The binder covered a surface of a bacterial DUF4377 domain-containing protein made mostly of β-strands, where a hydrophobic patch lay among polar side chains, accessible backbone and lysines.

Target sequence: MLNKDLKNYLIALAIMVGFVSCQEESPTRAIITVTTSNGAPAYDGANSCKVILSQQGQINSAGNESNVYKMDYTSSNGSVEFEFVNEAILNIDVEYTTGNDIYTAESVIKLVREELVRKTVVVN

Starting minibinder sequence: SPYFYEYNIEAFYNYLNYLAKQYGLDEPIEEVREALKRAPEKHREKLEVYLEEFEEREAEAQQ

Predicted structure:
């Protein structure tokens, strides 16, 4: 009885330790969603939004210059995903061309290492 | 002038990091808080993110 209970406890503990040791790092990700002022996706049936995430000339706390530039287009639901290797504070620049009009917006996103961060940007 | 960051928010962030390195984390935190009192709306979101960043650094440094 005592040996069986101790054995079961040690097995449970070993499983818990093994589970923690087998954890994989998640990628650092951002999802940008672009909407019009009424909350609908910024999509006109043919055109979506150009999204640029960037930092240029930024000096981090260690004194090193850091540069990031990623560009992609939203899907018809107004969203686009980006992956990164590390945390950062990035500028968001959006351009939505629809008909003869060009709408732009800018914002900011703070990436969190190994997490998904979501940000909604409104174009007017 | 104290409002040059209105034209170059990246330069302001670099200035805050310089302050943190030279004078400690209290200095950039105070600088951003002062900036927020007078900030144009277009820069408020970025300044709030900067403040959060330096407050987090200060909290981590006290552990």
């Amino acid at each position: 009885m005592l040996n069986k209970d101790l054995k079961n406890y040690l097995i449970a503990l070993a499983i818990m330790v093994g589970f923690v040791s087998c954890q994989e790092e998640s990628p650092t990700r951002a999802i940008i969603t672009v909407t019009t002022s009424n909350g609908a996706p910024a999509y006109d049936g043919a055109n979506s939004c150009k999204v640029i995430l960037s930092q240029q000339g930024q000096i981090n706390s260690a004194g090193n210059e850091s540069n990031v530039y990623k560009m992609d287009y939203t899907s018809s639901n107004g969203s686009v995903e980006f992956e990164f290797v590390n945390e950062a504070i990035l500028n968001i620049d959006v351009e939505y061309t629809t008909g003869n009009d060009i709408y732009t917006a800018e914002s900011v996103i703070k990436l969190v290492r190994e997490e998904l961060v979501r940000k909604t940007v409104v174009v007017n | 002038s104290p409002y040059f960051y209105e034209y170059n928010i990246e330069a302001f962030y670099n200035y805050l990091n310089y302050l943190a390195k030279q004078y400690g984390l209290d200095e950039p935190i105070e600088e951003v808080r002062e900036a927020l009192k007078r900030a144009p709306e277009k820069h408020r979101e970025k300044l709030e993110v900067y403040l959060e960043e330096f407050e987090e650094r200060e909290a981590e440094a006290q552990q």

The binder's second helix met target Gly57, Gln58, Ile59 and Asn91, while its fourth faced target Ser107, Val108, Lys110 and Lys119. Both packed against target Ile89. All structures and binding changes here came from computation, and none was measured. Each design was compared with the baseline, the best sequence up to that point.

## Design 1: Y50K+E53F

Should Y50K+E53F be made, the model indicated, recognition of the target would deteriorate. Binder Tyr50 and Glu53, in the fourth helix, had both packed against target Ile89, and Glu53 had formed a salt bridge with target Lys110. The variant could not be placed reliably. Putting a charge beside the hydrophobic patch and removing the acid were both plausible causes.

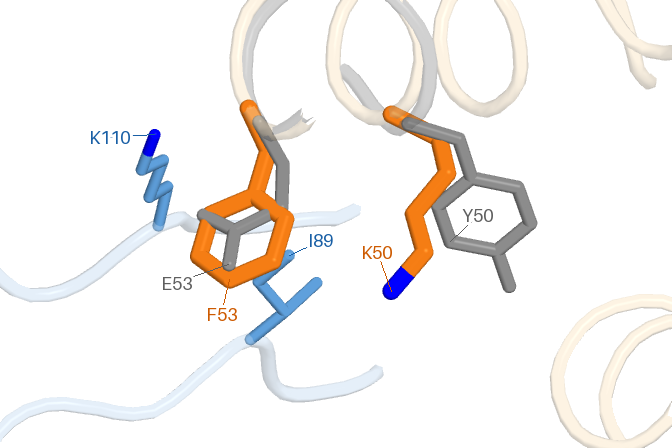
Y50K+E53F overlaid on the baseline pose near target Ile89 and Lys110, with old side chains gray, new ones orange and target residues blue. Here and below, any dashes link polar atoms that lie close in one sampled model; the text goes by what most predictions agree on, which may be fewer bonds.

## Design 2: V32I+K46Y+E58L

Modeling suggested that, upon V32I+K46Y+E58L, the binder gained affinity. Binder Lys46, in the fourth helix, had hydrogen-bonded to target Asn91 and rested on Val108. Tyr46 instead bonded to the Ser107 backbone and packed against Ser107 and Val108, as suits a ring with a polar tip. Elsewhere, binder Glu53 began packing on target Lys110, and binder Asn14 lost its bond to the Gly57 backbone.

Binder positions 32 and 58 made no lasting target contact before or after, so tyrosine was the likeliest contributor, though it was not tested alone. All three substitutions entered the baseline.

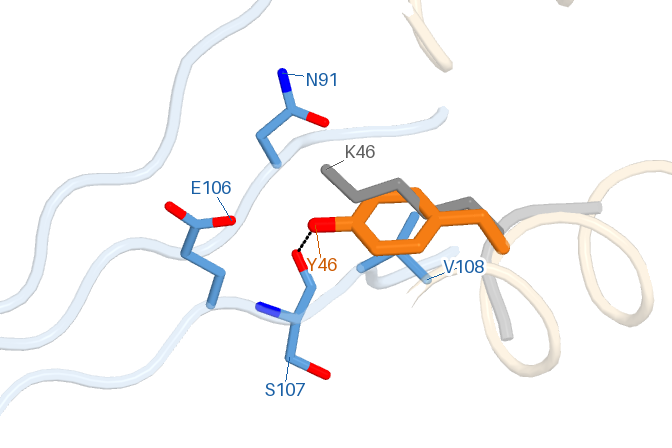
K46Y beside target Asn91, Glu106, Ser107 and Val108.

## Design 3: E53K+E56A

For E53K+E56A, predicted binding was far worse than the baseline's. Binder Glu53 and Glu56 had both paired with target Lys110. The substitutions removed both acids and set a positive charge near that lysine, which probably explained why no convincing complex emerged.

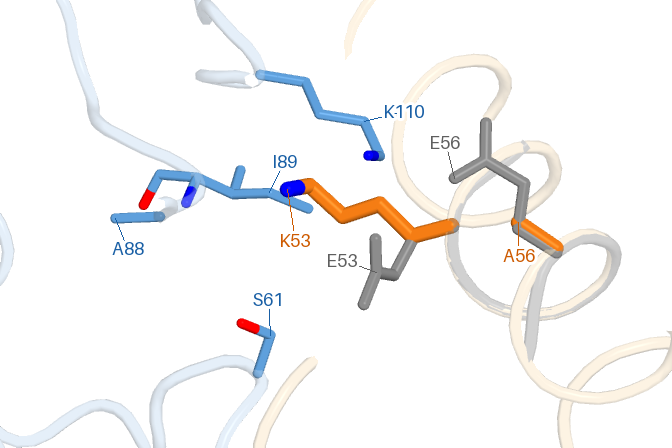
E53K+E56A overlaid on the baseline pose near target Ile89 and Lys110.

## Design 4: E10P+E53R

Consider E10P+E53R, which severely hurt predicted binding. Binder Glu10, in the second helix, had hydrogen-bonded to target Asn91. Proline cannot make that side-chain bond and tends to distort helices, while arginine at binder position 53 reversed the charge facing target Lys110. Either could have left the binder without a dependable pose.

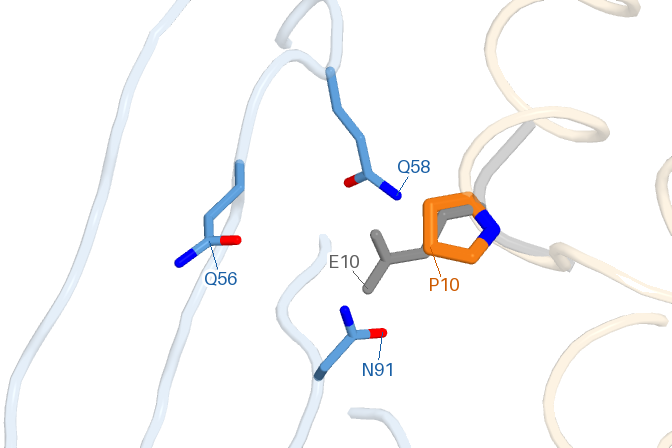
E10P overlaid on the baseline pose near target Gln56, Gln58 and Asn91.

## Design 5: E10Q

When E10Q was applied, computed binding stayed about the same. Binder Gln10 kept the hydrogen bond that glutamate had made to target Asn91. The two side chains share a length and can both accept hydrogen bonds, so this contact apparently did not require a negative charge. The baseline kept Glu10.

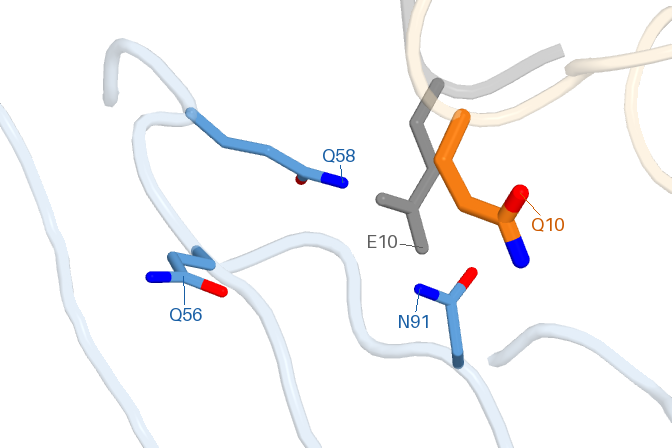
E10Q beside target Gln56, Gln58 and Asn91.

## Design 6: N14D+E56T

With N14D+E56T, recognition of the target was expected to continue essentially unaltered. In this baseline, binder Asn14 only grazed target Gly57 and Gln58, and Asp14 likewise only grazed Gln58. Binder Thr56 gave up the salt bridge to target Lys110 and found no other partner. That bridge therefore seemed dispensable, perhaps because binder Glu53 remained to pair with the lysine. Neither substitution was kept.

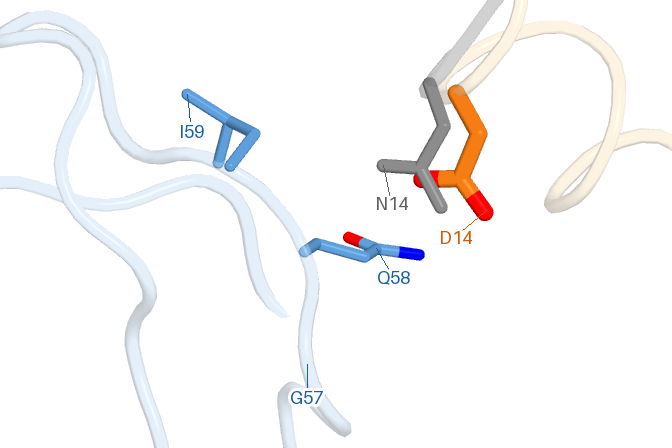
N14D beside target Gly57, Gln58 and Ile59.

## Design 7: E10D+N17T

Modeling suggested that E10D+N17T raised affinity for the target. Binder Asp10 hydrogen-bonded to both target Gln58 and Asn91, where this baseline's glutamate had bonded only to Asn91. Binder Asn17 had brushed target Ile59, and Thr17 brushed Ile59, Asn60 and Ser61.

Between them, binder Asn14 now bonded to the backbone of target Gly57 and Ile59 and packed against Ile59. The more compact side chains may have let the second helix settle against the strand, although their separate shares were unknown. Both were carried forward.

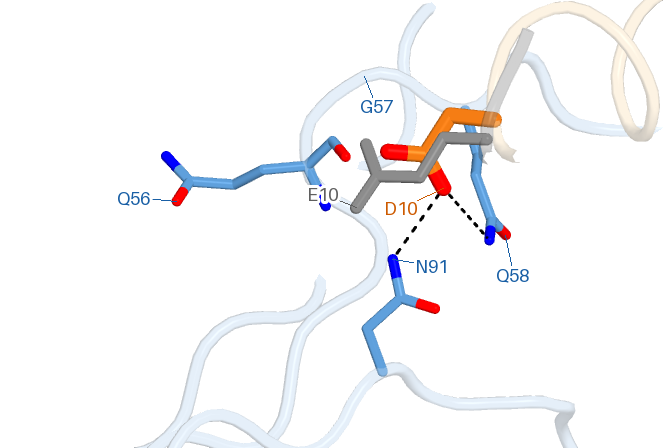
E10D beside target Gln56, Gly57, Gln58 and Asn91.

## Design 8: Q22K

Against the baseline, Q22K came out far worse in predicted binding, with no trustworthy pose. Binder Gln22, in the second helix, had made no persistent contact with the target, so the contacts did not explain this result.

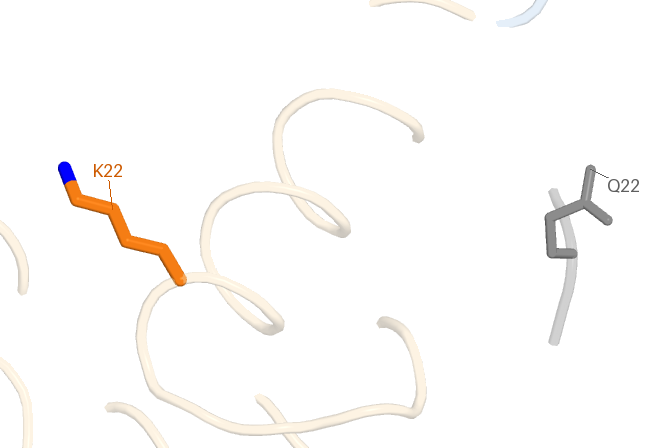
Q22K overlaid on the baseline pose, with no target residue near enough to be drawn.

## Design 9: D10S

Next came D10S, which badly damaged predicted binding. Binder Asp10 had linked target Gln58 and Asn91, and with serine the complex could no longer be modeled with confidence. A short hydroxyl side chain probably lacked the reach and branched polar end offered by aspartate, glutamate and glutamine.

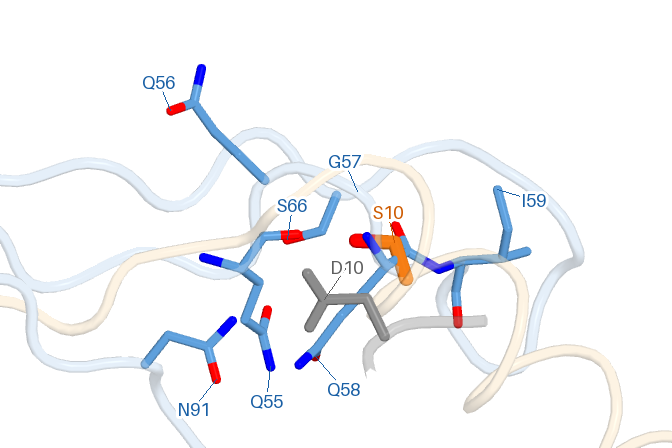
D10S overlaid on the baseline pose near target Gln55, Gln56, Gln58 and Asn91.

## Design 10: E53D

When E53D was applied, the modeled interaction strengthened. Binder Asp53 kept the salt bridge to target Lys110 and the packing on Ile89, though it no longer packed against the lysine itself. In the other helix, binder Asp10 gained a hydrogen bond to the target Gln56 backbone. The shorter, less flexible acid may have preserved the charge pair while letting the whole binder sit better. Asp53 joined the baseline.

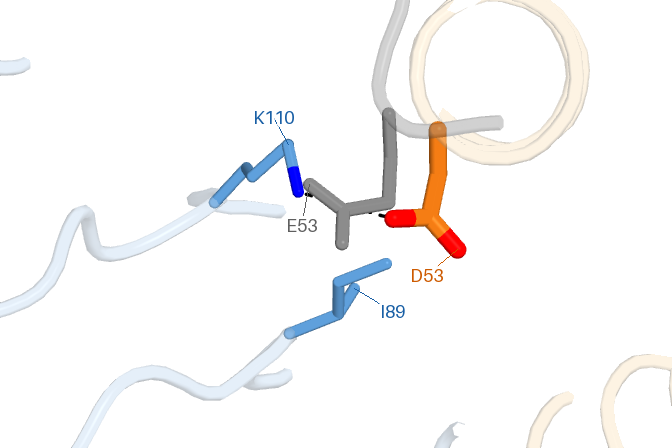
E53D beside target Ile89 and Lys110.

## Design 11: Y46W+R57E

Should Y46W+R57E be introduced, the prediction ran, recognition would deteriorate. Binder Trp46 kept the packing on target Ser107 and Val108 and added Glu106, but exchanged tyrosine's bond to the Ser107 backbone for one to Asn91. Binder Asp10 meanwhile lost its own bond to Asn91, suggesting that the larger ring competed for that partner.

Further along the fourth helix, binder Arg57 had packed on target Ser61, and Glu57 hydrogen-bonded to it instead. The loss could not be pinned on either substitution, and both were dropped.

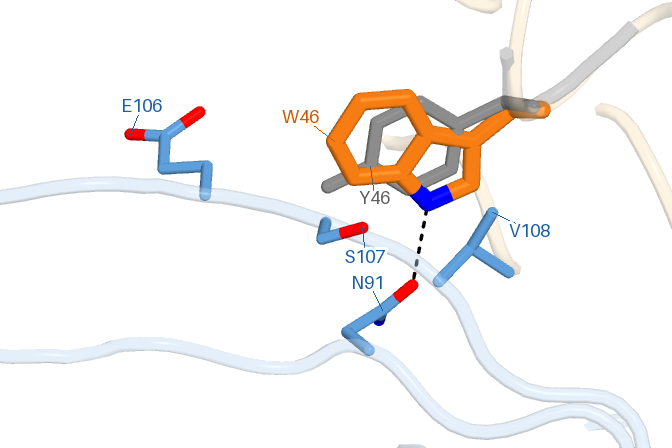
Y46W beside target Asn91, Glu106, Ser107 and Val108.

## Design 12: E45V+R57Y

Modeling suggested that, upon E45V+R57Y, the binder lost much of its affinity. Binder Glu45 had hydrogen-bonded to target Ser107, packed against Ser107 and Val108, and formed a salt bridge with Lys119. Valine could supply neither polar interaction, making it the likelier cause. However, tyrosine also replaced the arginine resting on target Ser61, and the uncertain pose left the two effects unresolved.

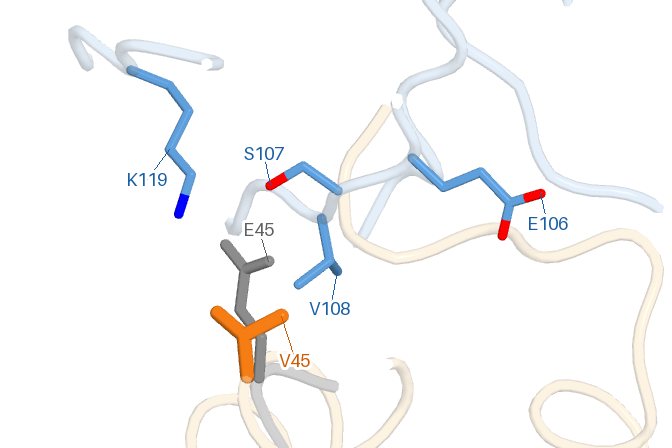
E45V overlaid on the baseline pose near target Ser107, Val108 and Lys119.

## Design 13: I9A

Set against the baseline, I9A was predicted to bind better. Binder position 9, in the second helix, only skimmed target Asn91 as either isoleucine or alanine, so the contacts offered no clear reason. Alanine favors helices and takes up less room, either of which might have helped. The substitution was carried forward.

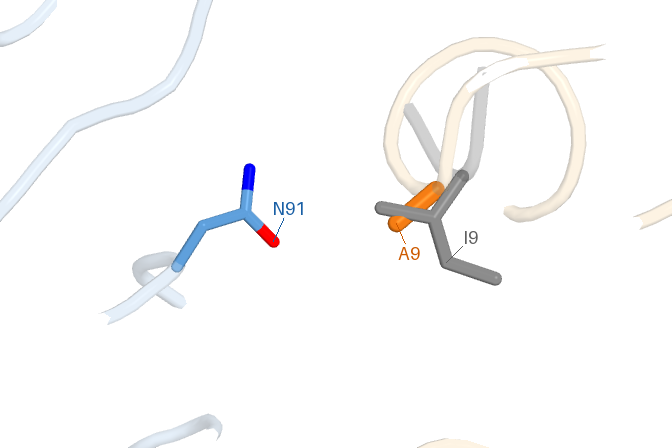
I9A beside target Asn91.

## Design 14: D53Q

Take D53Q, which greatly weakened predicted binding and left no credible pose. Binder Asp53 had packed on target Ile89 and paired with Lys110. Glutamine is about as long as the glutamate that had been tolerated here, but it is neutral. The lost charge was therefore the most likely cause, and binder Glu56 apparently could not compensate.

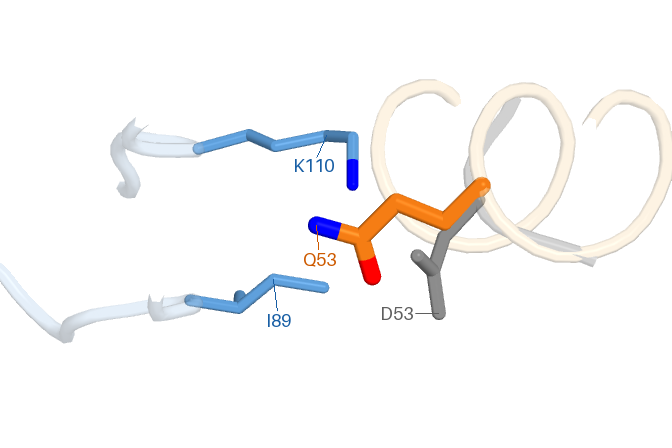
D53Q overlaid on the baseline pose near target Ile89 and Lys110.

## Design 15: N14Q+D53E+E56R

When N14Q+D53E+E56R was applied, computed binding weakened sharply, and no reliable arrangement was found. Binder Asn14 had bonded to the backbone of target Gly57 and Ile59, a geometry that the longer glutamine may have upset. Binder Glu53 restored the less favored acid, and binder Arg56 turned a salt bridge with target Lys110 into a likely repulsion. Any of these could have contributed.

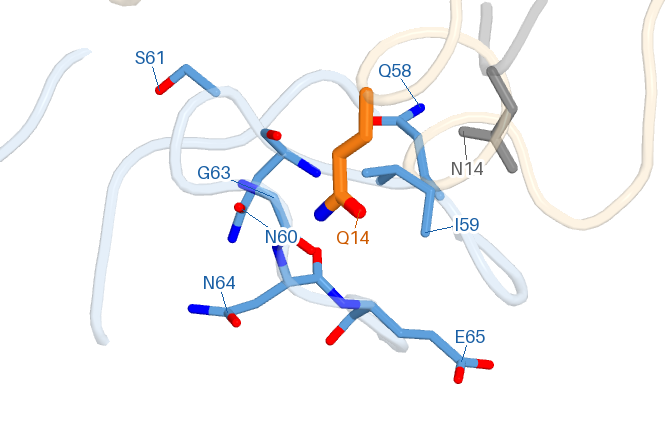
N14Q overlaid on the baseline pose near target Gln58, Ile59, Asn60 and Ser61.

## Design 16: E56D

With E56D, recognition of the target was expected to continue much as before. Binder Asp56 formed the same salt bridge with target Lys110 as glutamate had. Acid length seemed to matter less here than at position 53, and the baseline kept Glu56.

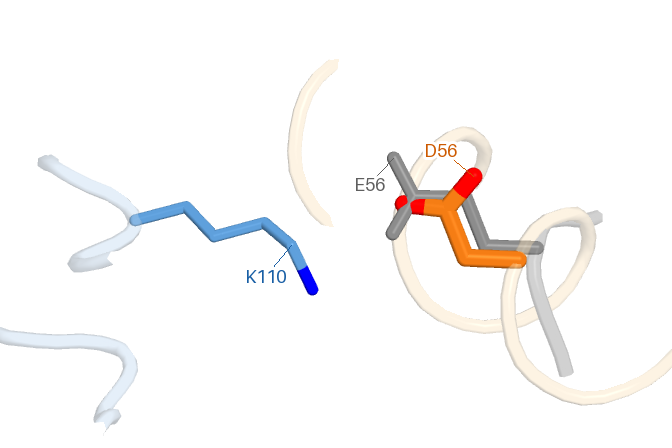
E56D beside target Lys110.

## What the target favored

Design 13 was the best overall, carrying I9A+E10D+N17T+V32I+K46Y+E53D+E58L. It was predicted to bind far better than the starting design, and its interface was modeled with confidence.

Final sequence: SPYFYEYNADAFYNYLTYLAKQYGLDEPIEEIREALKRAPEKHREYLEVYLEDFEERLAEAQQ

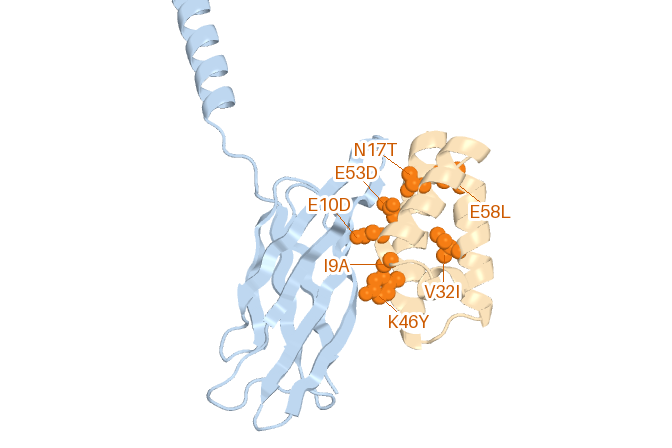
The final complex, with the target pale blue, the binder pale orange and side chains that differ from the start as orange spheres.

On the binder's second helix, the predictions favored compact polar side chains. Asp10 bonded to target Gln58, Asn91 and the Gln56 backbone, while Asn14 engaged the backbone of Gly57 and Ile59. Binder Thr17 packed against target Ile59, and alanine was preferred to isoleucine at position 9.

At the center, binder Tyr13, Tyr46, Val49 and Tyr50 covered target Ile89 and Val108, with Tyr46 also bonding to the Ser107 backbone. Aromatic and aliphatic side chains appeared to suit this patch, although positions 13 and 49 were never varied.

Around it, the predictions favored acids facing the target's lysines. The clearest case was binder position 53 opposite Lys110, where aspartate outperformed glutamate and every design lacking an acid fared worse. Binder Glu45 appeared to serve Lys119 similarly, while position 56 was more forgiving.

The predictions argued against a neutral residue at binder position 53, serine at position 10 and, for unexplained reasons, lysine at position 22. Positive charges facing target Lys110, proline at binder position 10, valine at 45, tryptophan at 46 and lysine at 50 were also disfavored, though only in combination with other substitutions.